# Substitutions in an antibody Fv against a RidA family protein

Target, a RidA family protein from Actinomycetes: MRGYVAAMAKPYSDALVAPGPLLFLSGQFPVSSDGEVPGDVAGQTRQVFTNMERLLAGHGADLGDLVKITYYLRHITDLDEFRSALSDCLPRGHRPAGTLVEVSGLVDPRYLVQVEGIASLGER

Starting Fv, with heavy and light chains each numbered sequentially: VH: QVQLVQSGAEVKKPGASVKVSCKASGYTFINDLLHWVRQAPGQGLEWMGYIRLFLRRSKYNEKFKGKATMTSDTSASTAYMELSSLRSDDTAVYYCARDDEESPQQFAYWGQGTTVTVSS VL: DIVMTQSPSTLSASVGDRVTITCKASQSIGSFMAWYQQKPGKAPKLLISDGSKLESGVPSRFSGSGSGTEFTLTISSLQPDDFATYFCQQYWRANNTFGQGTKLEIK

Computed backbone of the complex, before any changes:
Amino acid sequence: MRGYVAAMAKPYSDALVAPGPLLFLSGQFPVSSDGEVPGDVAGQTRQVFTNMERLLAGHGADLGDLVKITYYLRHITDLDEFRSALSDCLPRGHRPAGTLVEVSGLVDPRYLVQVEGIASLGER
Amino acid sequence: QVQLVQSGAEVKKPGASVKVSCKASGYTFINDLLHWVRQAPGQGLEWMGYIRLFLRRSKYNEKFKGKATMTSDTSASTAYMELSSLRSDDTAVYYCARDDEESPQQFAYWGQGTTVTVSS
Amino acid sequence: DIVMTQSPSTLSASVGDRVTITCKASQSIGSFMAWYQQKPGKAPKLLISDGSKLESGVPSRFSGSGSGTEFTLTISSLQPDDFATYFCQQYWRANNTFGQGTKLEIK
Repeated sequence: MRGYVAAMAKPYSDALVAPGPLLFLSGQFPVSSDGEVPGDVAGQTRQVFTNMERLLAGHGADLGDLVKITYYLRHITDLDEFRSALSDCLPRGHRPAGTLVEVSGLVDPRYLVQVEGIASLGER
Repeated sequence: QVQLVQSGAEVKKPGASVKVSCKASGYTFINDLLHWVRQAPGQGLEWMGYIRLFLRRSKYNEKFKGKATMTSDTSASTAYMELSSLRSDDTAVYYCARDDEESPQQFAYWGQGTTVTVSS
Repeated sequence: DIVMTQSPSTLSASVGDRVTITCKASQSIGSFMAWYQQKPGKAPKLLISDGSKLESGVPSRFSGSGSGTEFTLTISSLQPDDFATYFCQQYWRANNTFGQGTKLEIK
């Protein structure tokens, strides 16, 4: 297999089996509790994961309990910057099932990223 | 109706251990967190951590790792907190507490408290 | 850890007074703040959630305000039943911290 240089670590799992109960998170916006929205996708990514972490904490969970994440990008040209920021946000080695798509718009024109997720609250 | 009923007061010597219980009602499978909070005499409140009553998962305030061990008996809807290697500065009232489903992490329901006294 | 600092530590006031208790967070916590009242020998009672939401059964003379790092609990007209110790609590992340308390004494 000549082109097997693509055997790189991927940021997601193709499939996961997770025990219930499941916690479904509404899409998180890149807005701080003070109403501020960072100006670039890297800052917005960090803000969204801060918001997600707080939501999870309210339910006795953390980012390591996420089993599925869906990423909505406004501009696919932001992908590299987004992935760089994402690698700093997720627990090391944690690879939930994932979907990433470009969308034609988000609910606020300032938003460059929105993220939703599913966490498993079962034993682990 | 949510109720948290704790075990009675304990007097212990230094070096001993103590196990405080909290019998709970009104829990759902998703909102099964039961928090422990301590209050030393004349002092403020300190959050010690939580246990998932039915799933037996715990998260500890780092300050209390190694001091406190939280467990549960799911069939009895009862949480336990064991304090080991007791010292006089472990003397406190220990509360179990639960949030409201609509106000996570904000403790709307409290047990009556269990006084643990460590004296020689 | 996020440190919550209350002021004053002790407050003396008369029935009918407007009193204000302040809580300062060591970093921004948005509106993720709660206030509790505790009377001697009793468990704490939740008064204010989400920085400003009055809990059911709490008299309307209690109010909470602030966001970010500075928060206040206000009692608009002090009543004898309000003599107690008051605690703020941050719940920004999983690790909660409480303020050291403010003892409200009737003069």

All structures and outcomes were computed rather than measured, with changes in binding read from how a structure prediction model rated each variant's interface.

1. The first variant combined heavy p.Asp100Ser/p.Pro104Gly with light p.Gly30Asp/p.Trp92Leu. Heavy Pro104 had rested on target Gly58 and light Trp92 on target Thr50 and Arg54, while light Gly30 grazed target Ser33 and heavy Asp100 had no consistent partner. The variant was inferior by the score, so the starting design remained the parent sequence. It could not be placed reliably on the target, though shrinking two packing residues may have cost support.

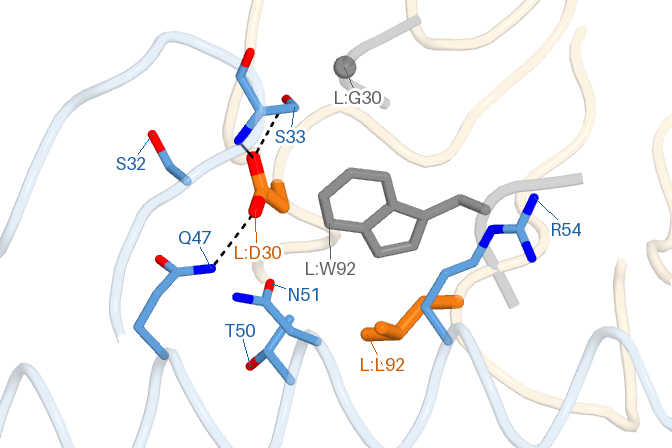
Light p.Gly30Asp/p.Trp92Leu near target Ser33, Thr50 and Arg54, with old side chains gray, new ones orange and target residues blue. Throughout, dashed lines are the polar contacts of just the one model drawn; some don't hold up in repeat predictions, and the text doesn't count them.

2. Heavy p.Leu33Gln/p.Leu55Tyr and light p.Trp92Tyr altered three hydrophobic contacts: heavy Leu33 with target Gly60, heavy Leu55 with target Pro21 and Leu121, and light Trp92 with target Thr50 and Arg54. The calculation disfavored the combination, and it was dropped. No dependable binding geometry emerged; polar groups may have suited these packing sites poorly.

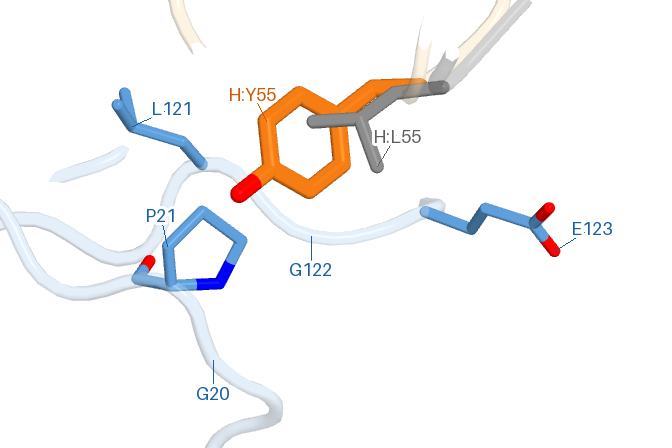
Heavy p.Leu55Tyr, shown by superposition, beside target Pro21 and Leu121.

3. Next came heavy p.Leu33Ile/p.Arg52Asn/p.Gln105Ala and light p.Trp92Leu. Besides the packing of heavy Leu33 and light Trp92, these affected heavy Arg52, hydrogen-bonded to the target backbone at His59 and Gly60, and heavy Gln105, which lay against target Ala57 and Gly58. The set was predicted to be deleterious and was not kept. Its placement was too uncertain to reveal a cause.

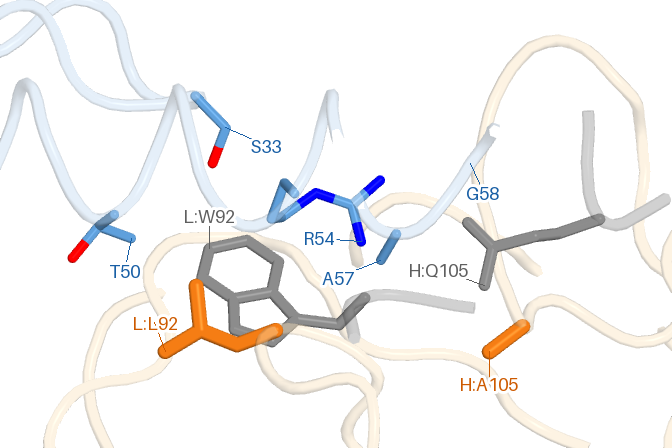
Light p.Trp92Leu and heavy p.Gln105Ala with target Thr50, Arg54, Ala57 and Gly58.

4. Heavy p.Asp100Ser accompanied light p.Phe32Trp/p.Trp92Leu/p.Asn96Leu. Light Phe32 and Trp92 had both leaned on target Arg54, whereas heavy Asp100 and light Asn96 made no lasting contact. Predicted to destabilize the complex, these substitutions were discarded. The model settled on no clear arrangement, leaving the reason open.

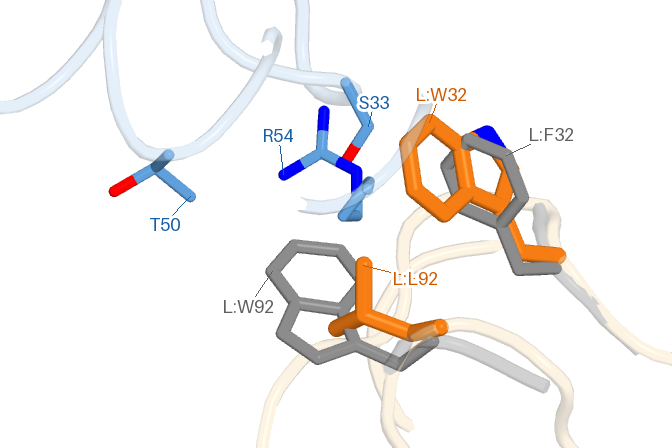
Light p.Phe32Trp/p.Trp92Leu, shown by superposition, near target Ser33, Thr50 and Arg54.

5. Light p.Gly30Glu/p.Ser31Ile/p.Phe32Trp rewrote a stretch of CDR-L1 in which Gly30 and Ser31 had only brushed target Ser33 and Phe32 had met target Arg54. This variant was far superior by the score and became the parent sequence. Light Glu30 lay against target Ser32 and hydrogen-bonded to target Gln47 and to both the side chain and backbone of Ser33. Light Ile31 added packing and a backbone hydrogen bond to that serine, and light Trp32 spanned target Ser33 and Arg54. Together, the larger side chains probably anchored a target loop that had been almost unused.

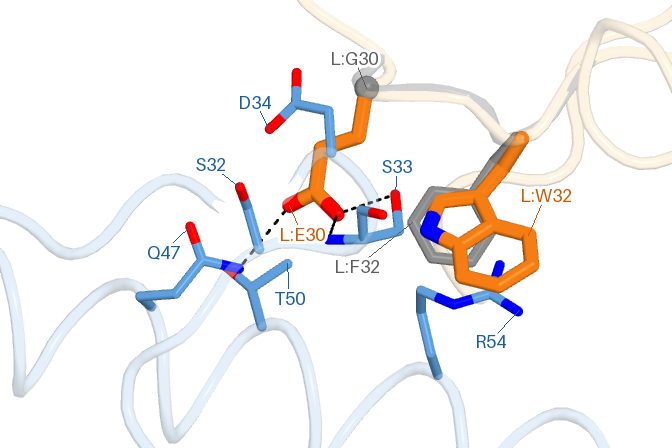
Light p.Gly30Glu/p.Phe32Trp, shown by superposition, with target Ser32, Ser33, Gln47 and Arg54.

6. Heavy p.Leu33Ile/p.Tyr50Phe/p.Leu55Lys/p.Arg57Tyr replaced two packing leucines and two polar contacts. Heavy Tyr50 had hydrogen-bonded to the backbone of target Gly60, and heavy Arg57 had formed a salt bridge with target Asp65. The calculation strongly disfavored the variant, and the parent sequence stood. The new contacts could not be trusted, but phenylalanine lacks the hydroxyl and tyrosine the positive charge, so both polar links were plausibly lost.

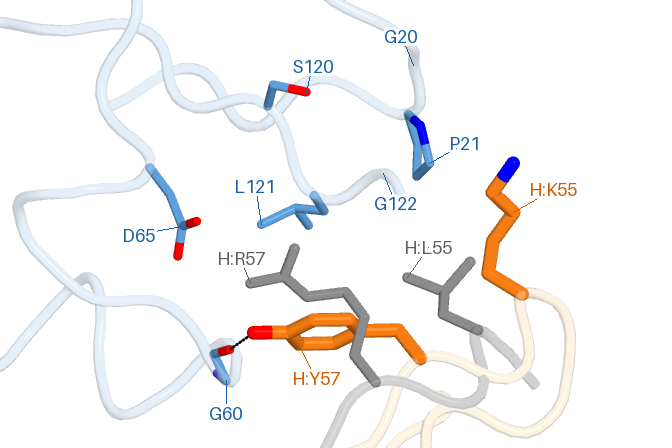
Heavy p.Leu55Lys/p.Arg57Tyr near target Pro21, Asp65 and Leu121.

7. Heavy p.Arg52Asn/p.Ser58Thr/p.Gln105Ala was paired with light p.Trp92Leu. Heavy Arg52 had bonded to the backbone of target His59, heavy Gln105 had touched target Ala57 and Gly58, and heavy Ser58 had no regular partner. Light Trp92 had rested on target Thr50, its backbone bonded to target Arg54. The combination was predicted to be beneficial and was carried forward. Light Leu92 preserved both interactions, suggesting that a large ring was unnecessary there. Heavy Asn52 and Ala105 made no persistent contacts, heavy Thr58 grazed target Arg124, and heavy Phe29 left target Pro21, so the contacts did not explain the gain. Three of these substitutions had appeared in variant 3, a reminder that companions and background can matter.

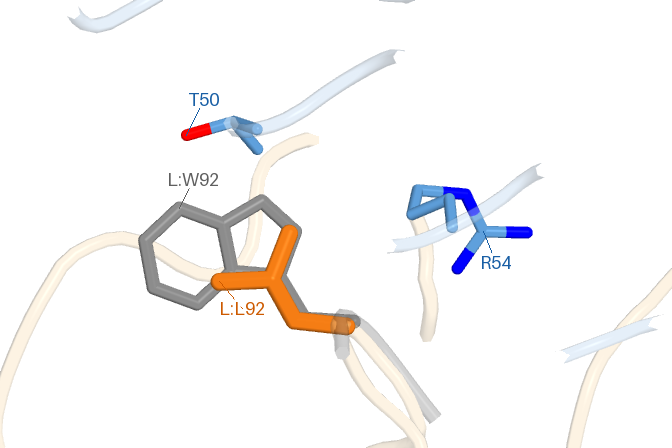
Light p.Trp92Leu beside target Thr50 and Arg54.

8. Heavy p.Arg57Gln and light p.Leu92Ile/p.Arg93Asn changed the leucine on target Thr50 and two salt-bridging residues, heavy Arg57 at target Asp65 and light Arg93 at target Glu53. The result was far inferior by the score and was set aside. Heavy Gln57 and light Asn93 still touched the target, but both salt bridges vanished, and light Ile92 lost the backbone bond to target Arg54. Neutral amides were probably poor replacements opposite acidic residues.

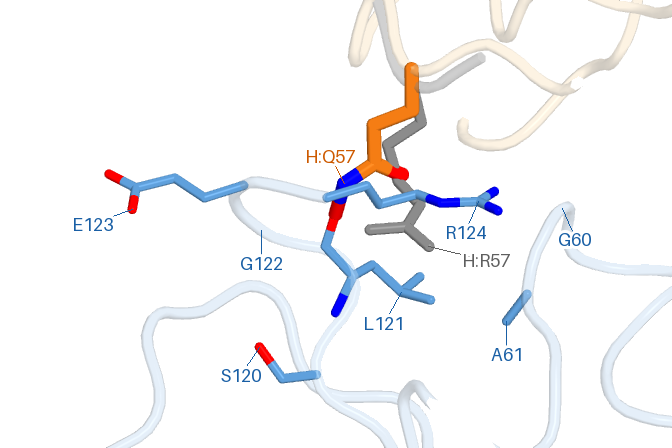
Heavy p.Arg57Gln with target Gly60, Leu121, Gly122 and Arg124.

9. Heavy p.Arg56Gly/p.Pro104Ala came with light p.Ala94Leu. Heavy Arg56 had paired with target Glu123, heavy Pro104 had lain against target Arg54, Ala57 and Gly58, and light Ala94 had scarcely reached target Ala57. Predicted to stabilize the complex, this variant became the parent sequence. Light Leu94 now covered target Ala57 and Gly60, while heavy Gly56 and Ala104 kept only faint contact. Elsewhere, heavy Asn31 gained a hydrogen bond to target His59 and heavy Lys59 a salt bridge to target Asp65, although light Leu92 lost its backbone bond. The added packing and polar links apparently outweighed the losses.

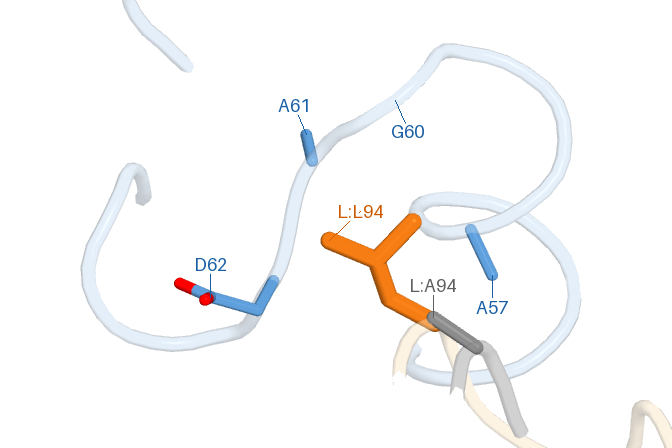
Light p.Ala94Leu near target Ala57 and Gly60.

10. Heavy p.Leu55Phe/p.Arg57Tyr and light p.Ile31Leu followed. Heavy Leu55 had contacted target Pro21, heavy Arg57 target Asp65 and Leu121, and light Ile31 target Ser33. The prediction was strongly deleterious, so nothing was retained. Both new rings met target Pro21, but the salt bridge from heavy position 57 disappeared, as did the bond from heavy Asn31 to target His59. Target Ser33 also lost its bond to light position 31 and its contact with light Trp32. Aromatic packing seemingly could not replace these interactions.

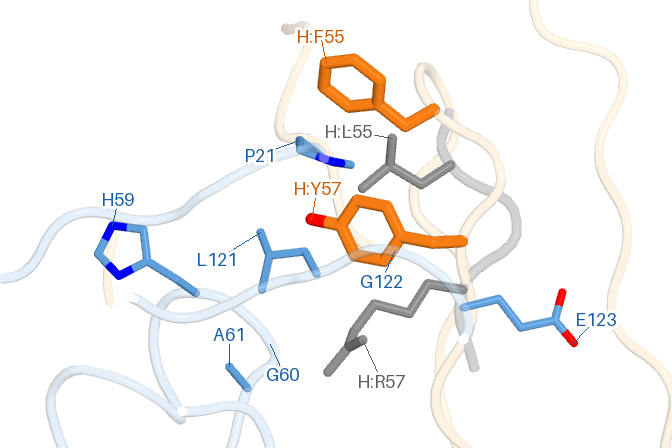
Heavy p.Leu55Phe/p.Arg57Tyr beside target Pro21 and Leu121.

11. Heavy p.Asn31Thr/p.Arg57Ser/p.Asp99Thr exchanged the asparagine bonded to target His59, the arginine paired with target Asp65, and an aspartate without a stable target contact. The variant was predicted to destabilize the complex greatly and was rejected. No reliable placement was found; the short hydroxyl side chains at heavy positions 31 and 57 may have failed to reach the former partners.

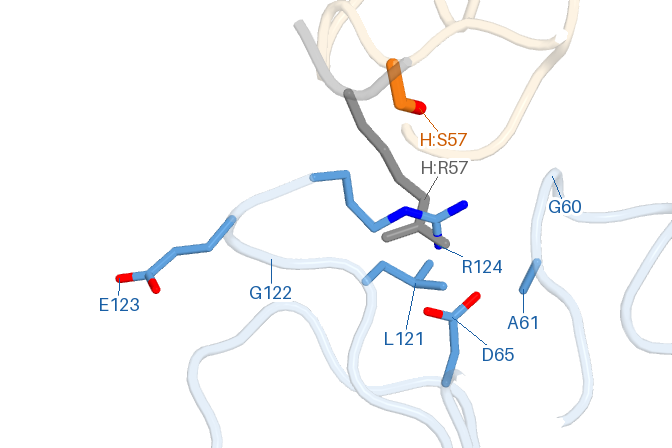
Heavy p.Arg57Ser with target Asp65 and Leu121.

12. Heavy p.Ala104Leu joined light p.Tyr91Asp/p.Leu94Ile. Target Arg54 had been grazed by heavy Ala104 and bonded by the backbone of light Tyr91, while light Leu94 covered target Ala57 and Gly60. By the score, the variant was markedly inferior, and the parent sequence stayed. All those contacts persisted, and light Asp50 even gained a salt bridge to target Arg54. Light Ile31 lost its backbone bond to target Ser33, but the contacts hardly accounted for so large a decline.

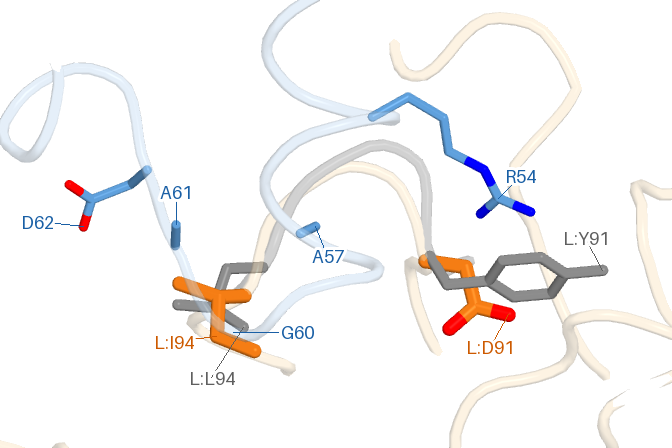
Light p.Tyr91Asp/p.Leu94Ile near target Arg54, Ala57 and Gly60.

13. Heavy p.Leu33Ile/p.Tyr50Phe and light p.Trp32Met altered two heavy residues on target Gly60 and the light tryptophan spanning target Ser33 and Arg54. Strongly disfavored by the calculation, the set was abandoned. Heavy Phe50 kept its packing without the hydrogen bond, heavy Ile33 made only glancing contact, and light Met32 reached target Arg54 alone. Bonds from heavy Asn31 and light Tyr91 also disappeared. Loosening at both patches probably outweighed a new salt bridge between light Glu30 and target Arg54.

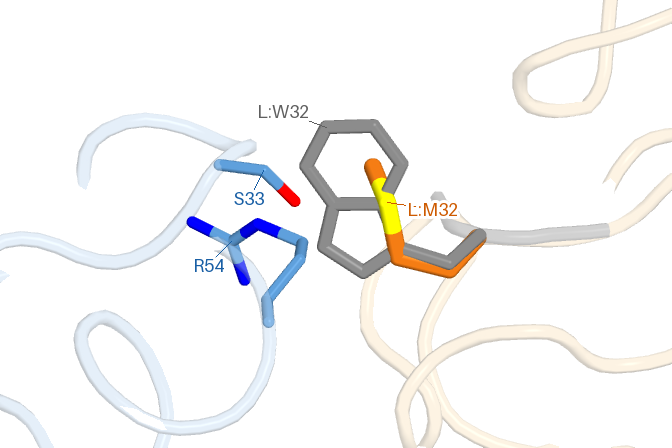
Light p.Trp32Met with target Ser33 and Arg54.

14. Heavy p.Leu33Val/p.Asp99Ile was combined with light p.Leu94Ile. Both leucines had rested on target Gly60, the light one also on target Ala57, while heavy Asp99 had no consistent partner. The substitutions were predicted to be deleterious and were not adopted. Light Ile94 maintained its packing and heavy Ile99 remained unengaged, but heavy Val33 only skimmed the target, and heavy Asn31 lost target His59. The shorter, beta-branched valine may have supported this patch less well.

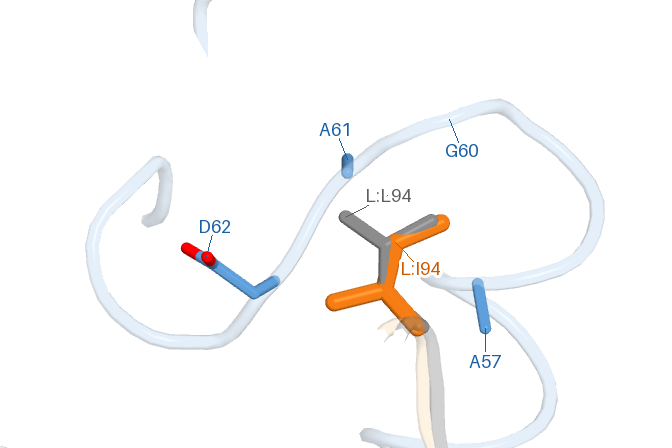
Light p.Leu94Ile beside target Ala57 and Gly60.

The best design overall was variant 9, far superior to the start by the score, with a moderately confident predicted interface. It carried heavy p.Arg52Asn/p.Arg56Gly/p.Ser58Thr/p.Pro104Ala/p.Gln105Ala and light p.Gly30Glu/p.Ser31Ile/p.Phe32Trp/p.Trp92Leu/p.Ala94Leu.

Final sequence: VH: QVQLVQSGAEVKKPGASVKVSCKASGYTFINDLLHWVRQAPGQGLEWMGYINLFLGRTKYNEKFKGKATMTSDTSASTAYMELSSLRSDDTAVYYCARDDEESAAQFAYWGQGTTVTVSS VL: DIVMTQSPSTLSASVGDRVTITCKASQSIEIWMAWYQQKPGKAPKLLISDGSKLESGVPSRFSGSGSGTEFTLTISSLQPDDFATYFCQQYLRLNNTFGQGTKLEIK

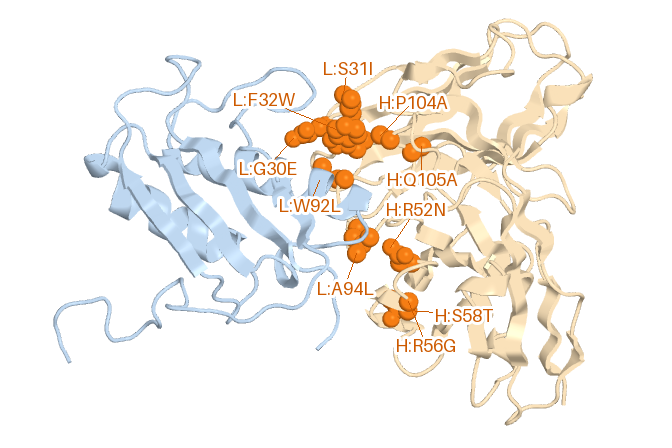
The whole final complex, with the target pale blue, the binder pale orange and side chains that differ from the start as orange spheres.

In the light chain, the predictions favored a hydrogen-bond acceptor, a hydrophobic residue and a large aromatic together at positions 30 to 32 (Glu, Ile and Trp), engaging target Ser33, Gln47 and Arg54. The preferred design also placed leucines at light 92 and 94 against target Thr50 and Ala57, with positively charged light Arg93 facing target Glu53.

In the heavy chain, they favored positive charges at Arg57 and Lys59 opposite target Asp65, with the lysine also reaching target Asp62. Hydrogen-bonding heavy Asn31 and Tyr50 and hydrophobic heavy Leu33 held target His59 and Gly60, while heavy Leu55 covered target Pro21. Small side chains sufficed at heavy 56, 104 and 105.

The predictions argued against neutralizing heavy Arg57, removing the hydroxyl of heavy Tyr50, putting beta-branched residues at heavy 33 or light 92 and 94, and thinning the contacts around target Ser33. Because every variant carried several substitutions, these preferences were inferred from combinations, and none was isolated.